Side-chain substitutions in a minibinder against a DnaJ domain-containing protein

The target is a DnaJ domain-containing protein from Mycotypha africana.

Target sequence: HLTDAGLEEINNSKAVKAMRDREKHKEAEEAGRLEKEDKVNSQITIWKAGKEKNLRALLSSLDMILWSDVQWKNVTMLDLIEARKCKITYMKAIAQVHPDKLPATATVDSVVSKRHLHDFNQAWDTFRAENSL

Starting binder sequence: SEFEEDLDDIMDRMMDLFHQWFTSDNPEEKKELYKEIKEIMEDVEENRGFPFVEFEYDGDDGSDDSFYELKMMFVEFLEELLEIFEFEFEEED

In silico complex, binder last:
């Protein structure tokens, strides 16, 4: 029969196993998060290819990379001919992808949001220079 | 019309302030820009009857569909800003 020292060894072993199981679950969650992040980054890279400094092209194709709960009304290149429409569409787009809109979402969505903001800033600077804004 | 010109100026100012807020790395600058944006939104709501209340379009005033479309786009932008700023729980001035 177990002694008090033997019972404590068994309880310590259960505690160690529980800690290891929790660590294993955390590692699996981290691996899944990194895989999702890699997929999203690849999608963004494909989406922006060839139009990195073309604000109208980025805006008119933004629906291809937005997450499912974003209410984005698709725009066409024709909708964006007028510079004022393009300017306000740009502001709506950065508002949609802003990190503060994502605090209820996963960490991956925050990283994706920051990358979208960077891509838009580059295209915005080019647009401003070309339109004397 | 006078309303159309006033709205255009307000839209440009709001968008410029928001963009400055978005690109700033300085927390104190962001706080001041947020305060300016909030003041403009309150002024627009109180003094112009726009944009957070349903707006009846009256084609008899000489407005064209292009201006109405820009106004509706601006209202949608302001709604997005409210979600970002969470006006009821905003930080102190």

Nothing here rests on a binding experiment: every structure and outcome is a computed prediction.

Round 1. Leu70Glu, in the binder's third helix, comes out level with the starting design in the prediction. The leucine lies against target Arg84 and Lys85, whereas the glutamate makes no lasting contact and the binder settles differently. Binder Asp16 and Glu80 gain salt bridges to target Arg128 and Lys92, while Glu69 loses its bridge to target Lys85 and some nonpolar packing goes. Gains and losses may cancel, and the starting design is kept.

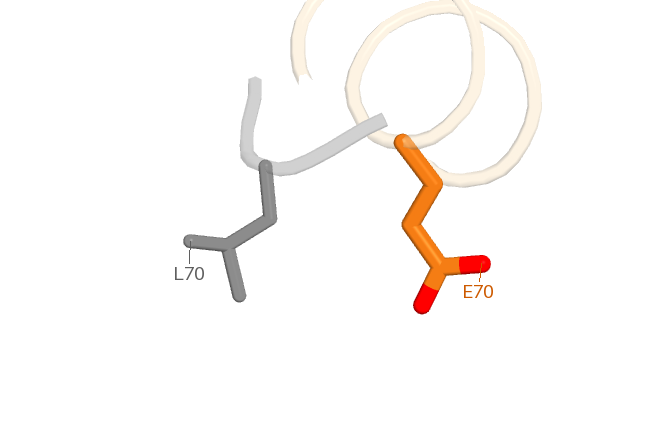
Leu70Glu, with the old binder overlaid on the new pose and no target residue near enough to draw; close-ups show the old side chain in gray, the new in orange and target residues in blue. Throughout, dashed lines are the polar contacts of just the one model drawn; the text counts only contacts that most of the models share.

Round 2. With Phe85Arg, also in the third helix, the binder comes out behind in the prediction. The phenylalanine has no stable contact with the target, yet the variant cannot be placed with confidence. The contacts do not explain this, and the phenylalanine stays.

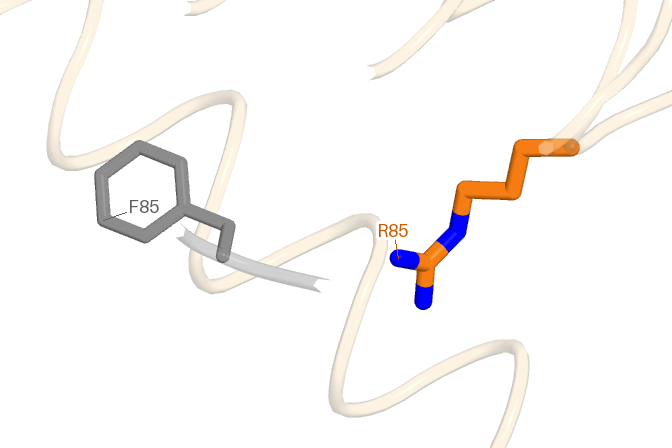
Phe85Arg, with the variant overlaid on the earlier pose and no target residue near enough to draw.

Round 3. Asp8Asn, Phe18Asn and Glu69Asp together come out far behind in the prediction. Binder Asp8 and Glu69 originally form salt bridges with target Arg84 and Lys85, and Phe18, in the first helix, covers target Ile94 and Ala95. The variant has no reliable binding mode. Removing a charge, making a nonpolar contact polar and shortening an acidic side chain could each contribute, and none is retained.

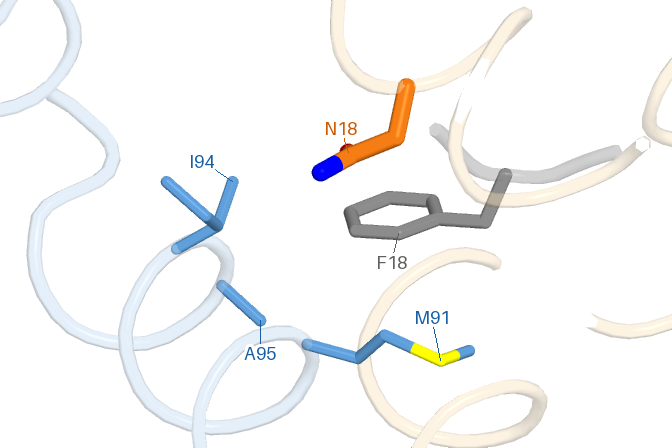
Phe18Asn beside target Met91, Ile94 and Ala95.

Round 4. The combination of Phe18Leu, Glu80Lys and Glu83Asp falls behind in the prediction, leaving the binder's placement uncertain. Leucine offers target Ile94 and Ala95 less surface than the ring does. Binder Glu80 and Glu83 only graze the target, but both are near its Lys101, which could repel a new lysine. The effects cannot be separated, and the set is dropped.

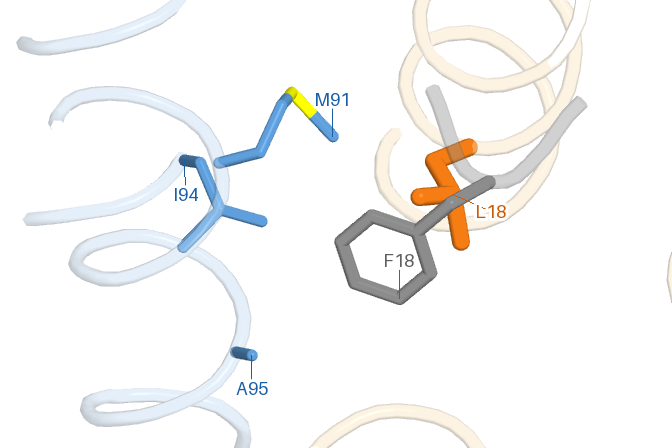
Phe18Leu beside target Met91, Ile94 and Ala95.

Round 5. Glu69Trp comes out behind in the prediction and is discarded. The glutamate in the third helix pairs with target Lys85, while the tryptophan variant finds no dependable position. A bulky, neutral ring is probably a poor replacement for that complementary charge.

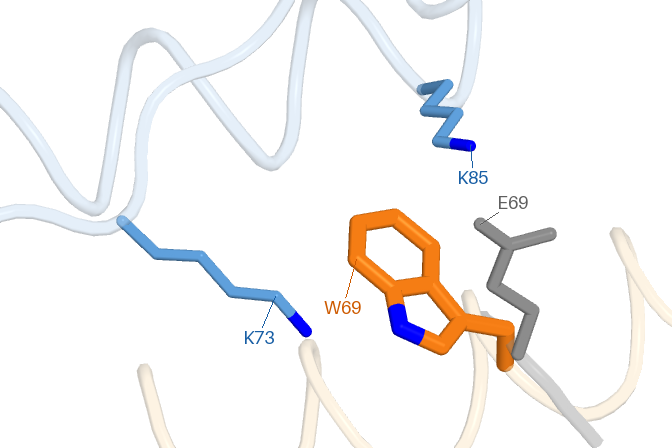
Glu69Trp with target Lys73 and Lys85.

Round 6. Phe77Ala finishes about even with the starting design in the prediction. In the third helix, the phenylalanine rests against target Met91 and Lys92, and alanine keeps only the Met91 contact. Binder Leu81 now reaches target Met91 and Ala95, which may compensate, although Phe18 loses touch with target Ile94. The large ring appears dispensable, but the substitution brings no advantage and is not adopted.

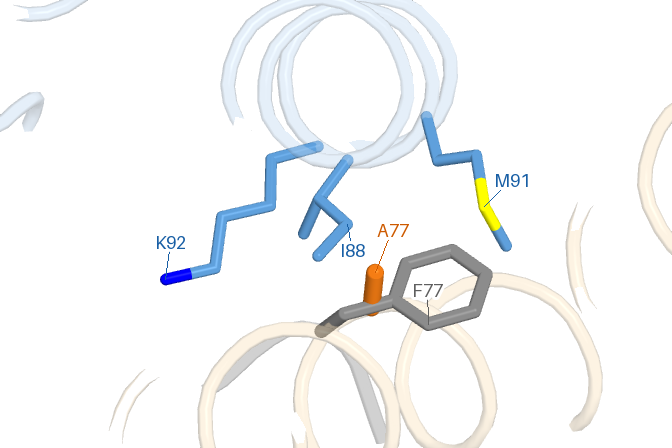
Phe77Ala with target Ile88, Met91 and Lys92.

Round 7. For Met73Thr, the design comes out behind in the prediction. The methionine extends from the third helix to target Lys85 and Ile88; with threonine, the complex is no longer modelled reliably. A short, polar side chain probably cannot fill the same space, and its branching near the backbone suits a helix less well. Methionine remains.

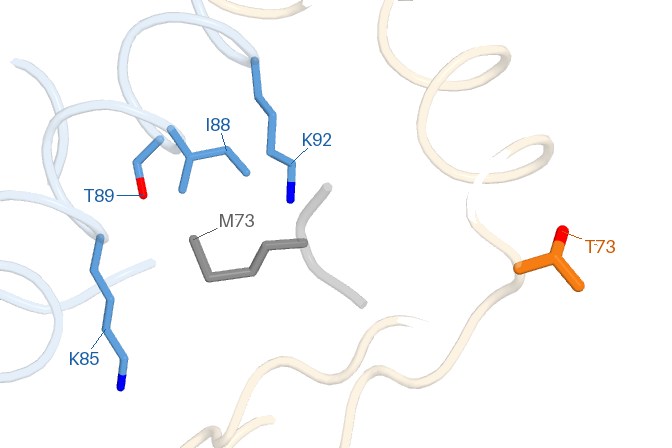
Met73Thr, overlaid on the earlier pose, with target Lys85, Ile88, Thr89 and Lys92.

Round 8. Met11Tyr, Met15Ile and His19Ile, all in the first helix, put the design far behind in the prediction. Binder Met11 ordinarily touches target Ile88, Met15 lies against target Lys87 and Met91, and His19 hydrogen-bonds to target Tyr90. No trustworthy arrangement emerges for the variant. Stiffer side chains may fit less readily than the methionines, and isoleucine cannot supply the hydrogen bond, but no single cause is isolated. All three are set aside.

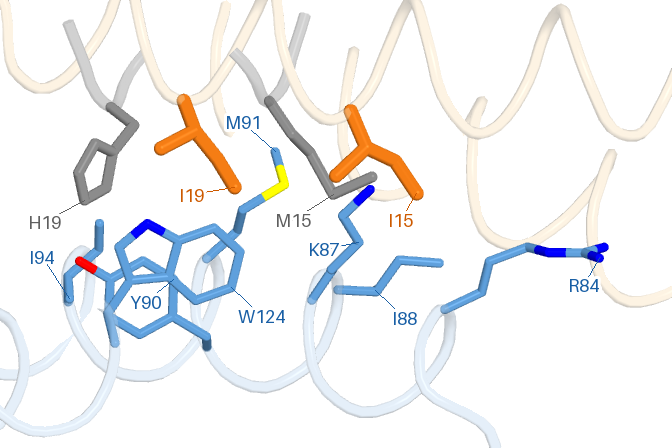
His19Ile and Met15Ile with target Arg84, Lys87, Ile88, Tyr90, Met91, Ile94 and Trp124.

Round 9. Asp8Tyr comes out far ahead in the prediction. Near the start of the first helix, the aspartate's salt bridge to target Arg84 gives way to a tyrosine lying against the same residue. An aromatic ring offers arginine a broad surface and can attract its positive charge, which may be worth more than an ion pair exposed to water. This variant becomes the best design so far.

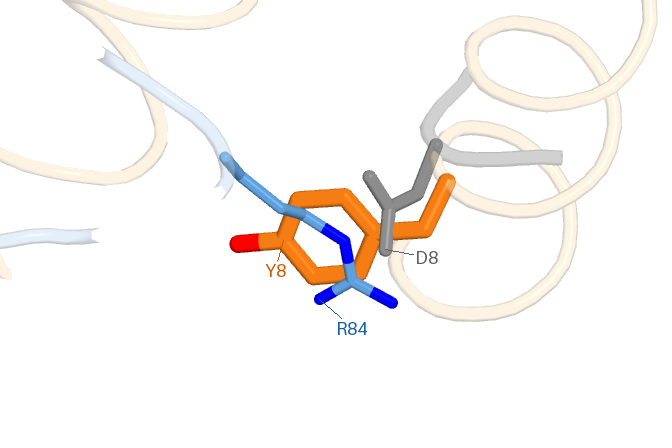
Asp8Tyr with target Arg84.

Round 10. Phe22Val, Leu70Glu and Ile84Leu jointly come out ahead of the Tyr8 design in the prediction. Binder Val22 preserves the phenylalanine's contacts with target Ile94, His98 and Leu117. Unlike in round 1, Glu70 stays against target Arg84 and Lys85, reaches Ile88 and forms a salt bridge with Arg84, despite the target's similarly charged Glu82 nearby. Binder position 84 trades target Ala95 for His98 and Asp100 while keeping Lys101. Elsewhere, binder Glu80 gains a bridge to target Lys101, and Met11 leaves target Ile88. The credit cannot be divided, and all three substitutions are carried forward.

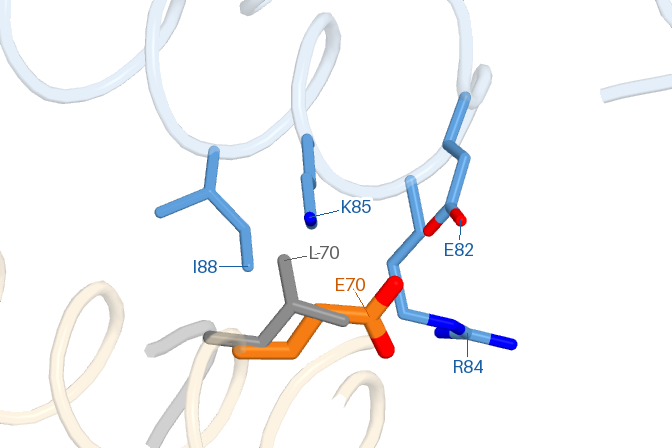
Leu70Glu with target Glu82, Arg84, Lys85 and Ile88.

Round 11. Tyr8Asp, His19Trp and Phe77Met come out far behind the best design so far in the prediction, with no credible placement on the target. The reversion removes the ring beside target Arg84, a likely cost given round 9. Tryptophan may also crowd the space that histidine occupies among target Tyr90, Met91 and Trp124. The effect of replacing the phenylalanine against target Met91 and Lys92 is unresolved, and the set is rejected.

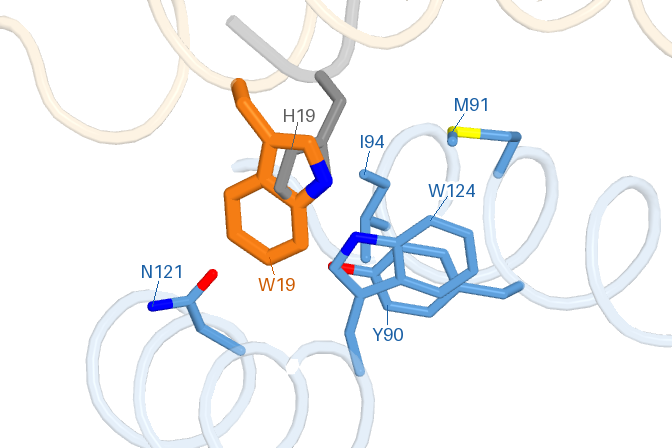
His19Trp, overlaid on the earlier pose, with target Tyr90, Met91, Ile94, Asn121 and Trp124.

Round 12. Pro27Arg leaves the prediction essentially unchanged. The position belongs to the binder's second helix, and neither side chain engages the target consistently, which probably accounts for the indifference. Proline is kept.

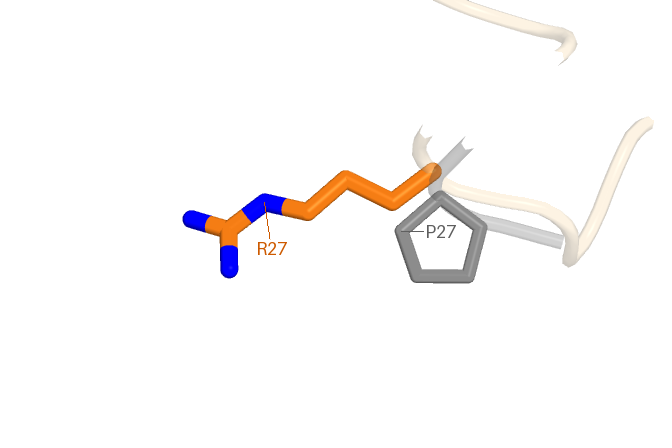
Pro27Arg, with no target residue near enough to draw.

Round 13. With Asp12Met, Glu70Lys and Glu80Lys, the binder comes out far behind in the prediction and lacks a well-defined position. Each replaced residue forms a salt bridge: Asp12 with target Arg84 and Lys87, Glu70 with Arg84, and Glu80 with Lys101. Losing these pairings while bringing lysines toward positive target residues plausibly turns attraction into repulsion, though the individual shares are unknown. The acidic residues stay.

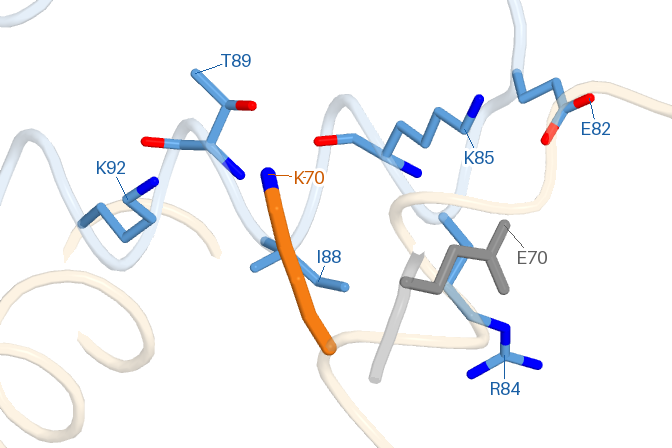
Glu70Lys, overlaid on the earlier pose, with target Glu82, Arg84, Lys85, Ile88, Thr89 and Lys92.

Round 14. Leu84Tyr, late in the third helix, ends up behind in the prediction. The leucine sits against target His98, Asp100 and Lys101. Tyrosine gives up Asp100 but adds hydrogen bonds to His98 and to Lys101, the latter involving backbone. Meanwhile, binder Glu80 and Glu83 lose their salt bridges to target Lys101, and Glu70 no longer touches target Ile88. The larger ring seems to cost its neighbours more than it adds, so leucine is retained.

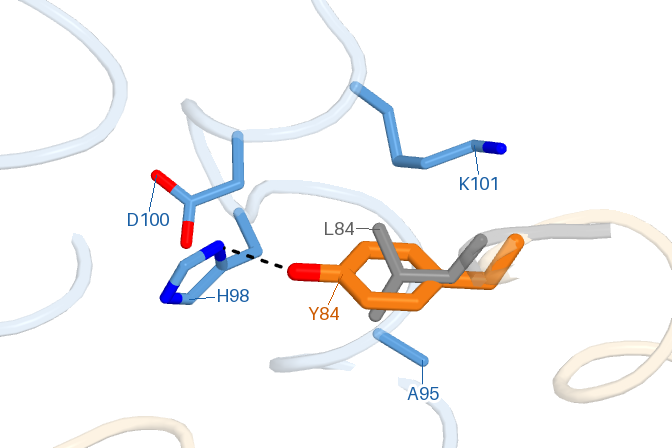
Leu84Tyr with target Ala95, His98, Asp100 and Lys101.

Round 15. Phe18Ile comes out far behind in the prediction. Phenylalanine covers target Ile94 and Ala95, whereas the isoleucine variant cannot be docked convincingly. Being nonpolar is apparently insufficient here. The ring's reach and flat shape probably matter, in keeping with the combinations that contained asparagine or leucine at this position. Phe18 stays.

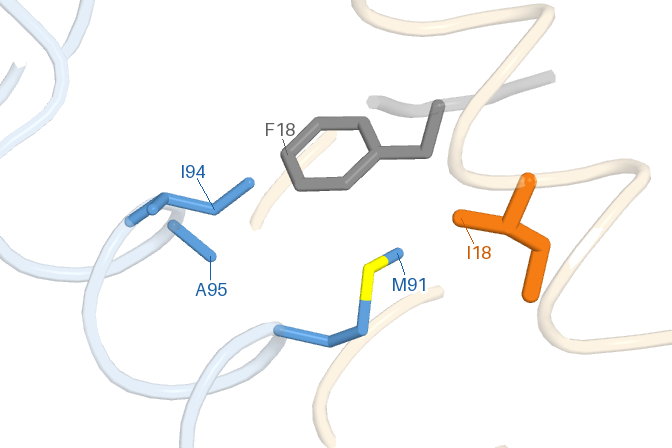
Phe18Ile beside target Met91, Ile94 and Ala95.

Round 16. Together, His19Tyr, Glu70Asp and Glu83Arg come out behind in the prediction. Binder Tyr19 still touches target Tyr90, Met91 and Trp124 but lacks the histidine's hydrogen bond to Tyr90. The shorter Asp70 moves its salt bridge from target Arg84 to Lys85 and loses Ile88, remaining near Glu82. Binder Arg83 lies against target Lys101 without the former charge pairing. Any of these changes could be responsible, and none is kept.

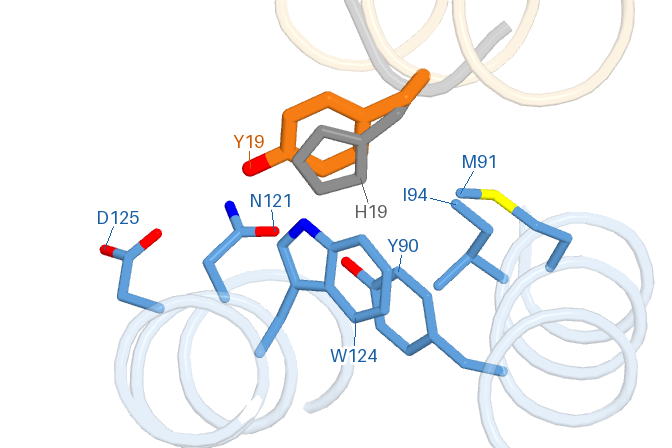
His19Tyr with target Tyr90, Met91, Ile94, Asn121, Trp124 and Asp125.

Round 17. Thr23Tyr comes out ahead in the prediction. From the first helix, threonine only brushes target Asn121. Tyrosine spans the gap, resting against target Leu117 and Asn121 and hydrogen-bonding to the backbone of Leu117. It appears to extend the interface without displacing existing contacts, and the variant becomes the best design so far.

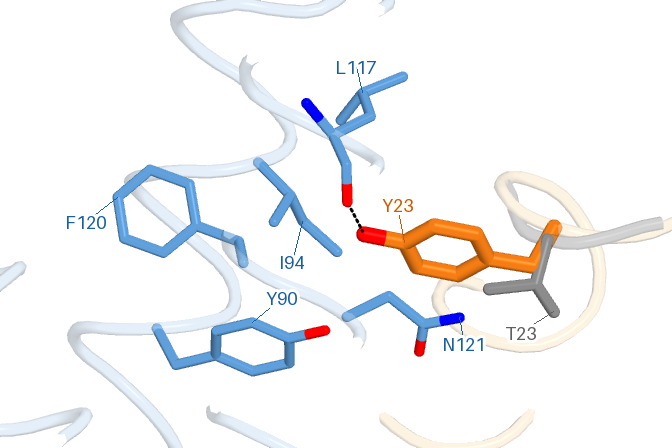
Thr23Tyr with target Tyr90, Ile94, Leu117, Phe120 and Asn121.

Round 18. Glu70Lys, made alone, comes out far behind in the prediction. The glutamate bridges to target Arg84 and lies against Lys85 and Ile88, while lysine holds no persistent contact. The binder repositions: Phe18 gains target Met91, but Met15, Asp16 and Val22 lose target Ile88, Lys87 and Leu117, respectively. Since both leucine and glutamate are accommodated here, repulsion from target Arg84 and Lys85 is the likely cause. Glutamate is kept.

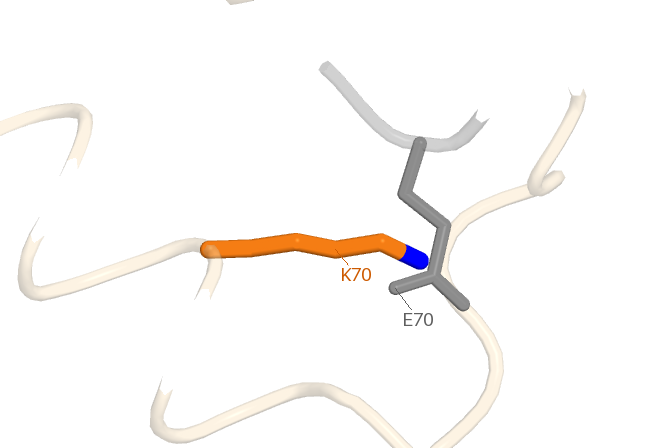
Glu70Lys, with the old binder overlaid on the new pose and no target residue near enough to draw.

The best design overall is that of round 17, carrying Asp8Tyr, Phe22Val, Thr23Tyr, Leu70Glu and Ile84Leu. It comes out far ahead of the starting design in the prediction, and its interface is modelled with confidence.

Final binder sequence: SEFEEDLYDIMDRMMDLFHQWVYSDNPEEKKELYKEIKEIMEDVEENRGFPFVEFEYDGDDGSDDSFYEEKMMFVEFLEELLELFEFEFEEED

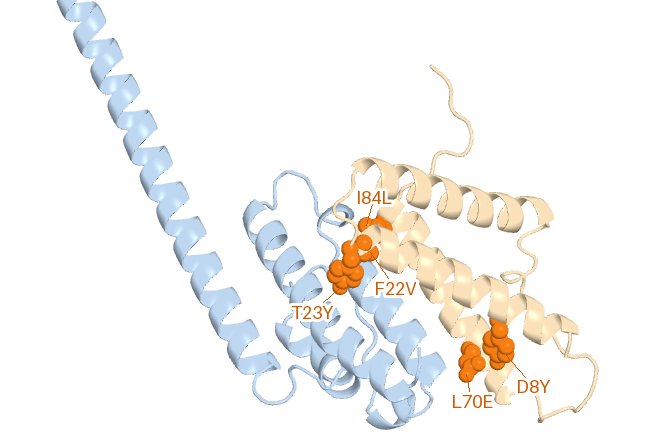
The final complex, with the target in pale blue, the binder in pale orange and side chains that differ from the start as orange spheres.

The predictions favor a binder whose first and third helices cover the target's nonpolar surface at Ile88, Met91, Ile94 and Ala95. Single substitutions support a phenylalanine at binder position 18 and a long, flexible methionine at 73, while the ring at 77 is less important. Tyrosines are favored at binder position 8, against target Arg84, and at 23, reaching target Leu117 and Asn121. Met15, the hydrogen-bonding His19 and the compact Val22 also belong to the modelled interface, though they are varied only in combinations.

Around this core, the predictions favor acidic side chains facing the target's positive charges: binder Asp12 and Asp16 at Lys87, Asp12 and Glu70 at Arg84, Glu69 at Lys85, Glu76 at Lys92, and Glu80 and Glu83 at Lys101. They argue against lysine at binder position 70, tryptophan at 69, and smaller, branched side chains at 18 and 73. At binder position 84 they prefer leucine to tyrosine, whose added hydrogen bonds come with the loss of neighbouring salt bridges.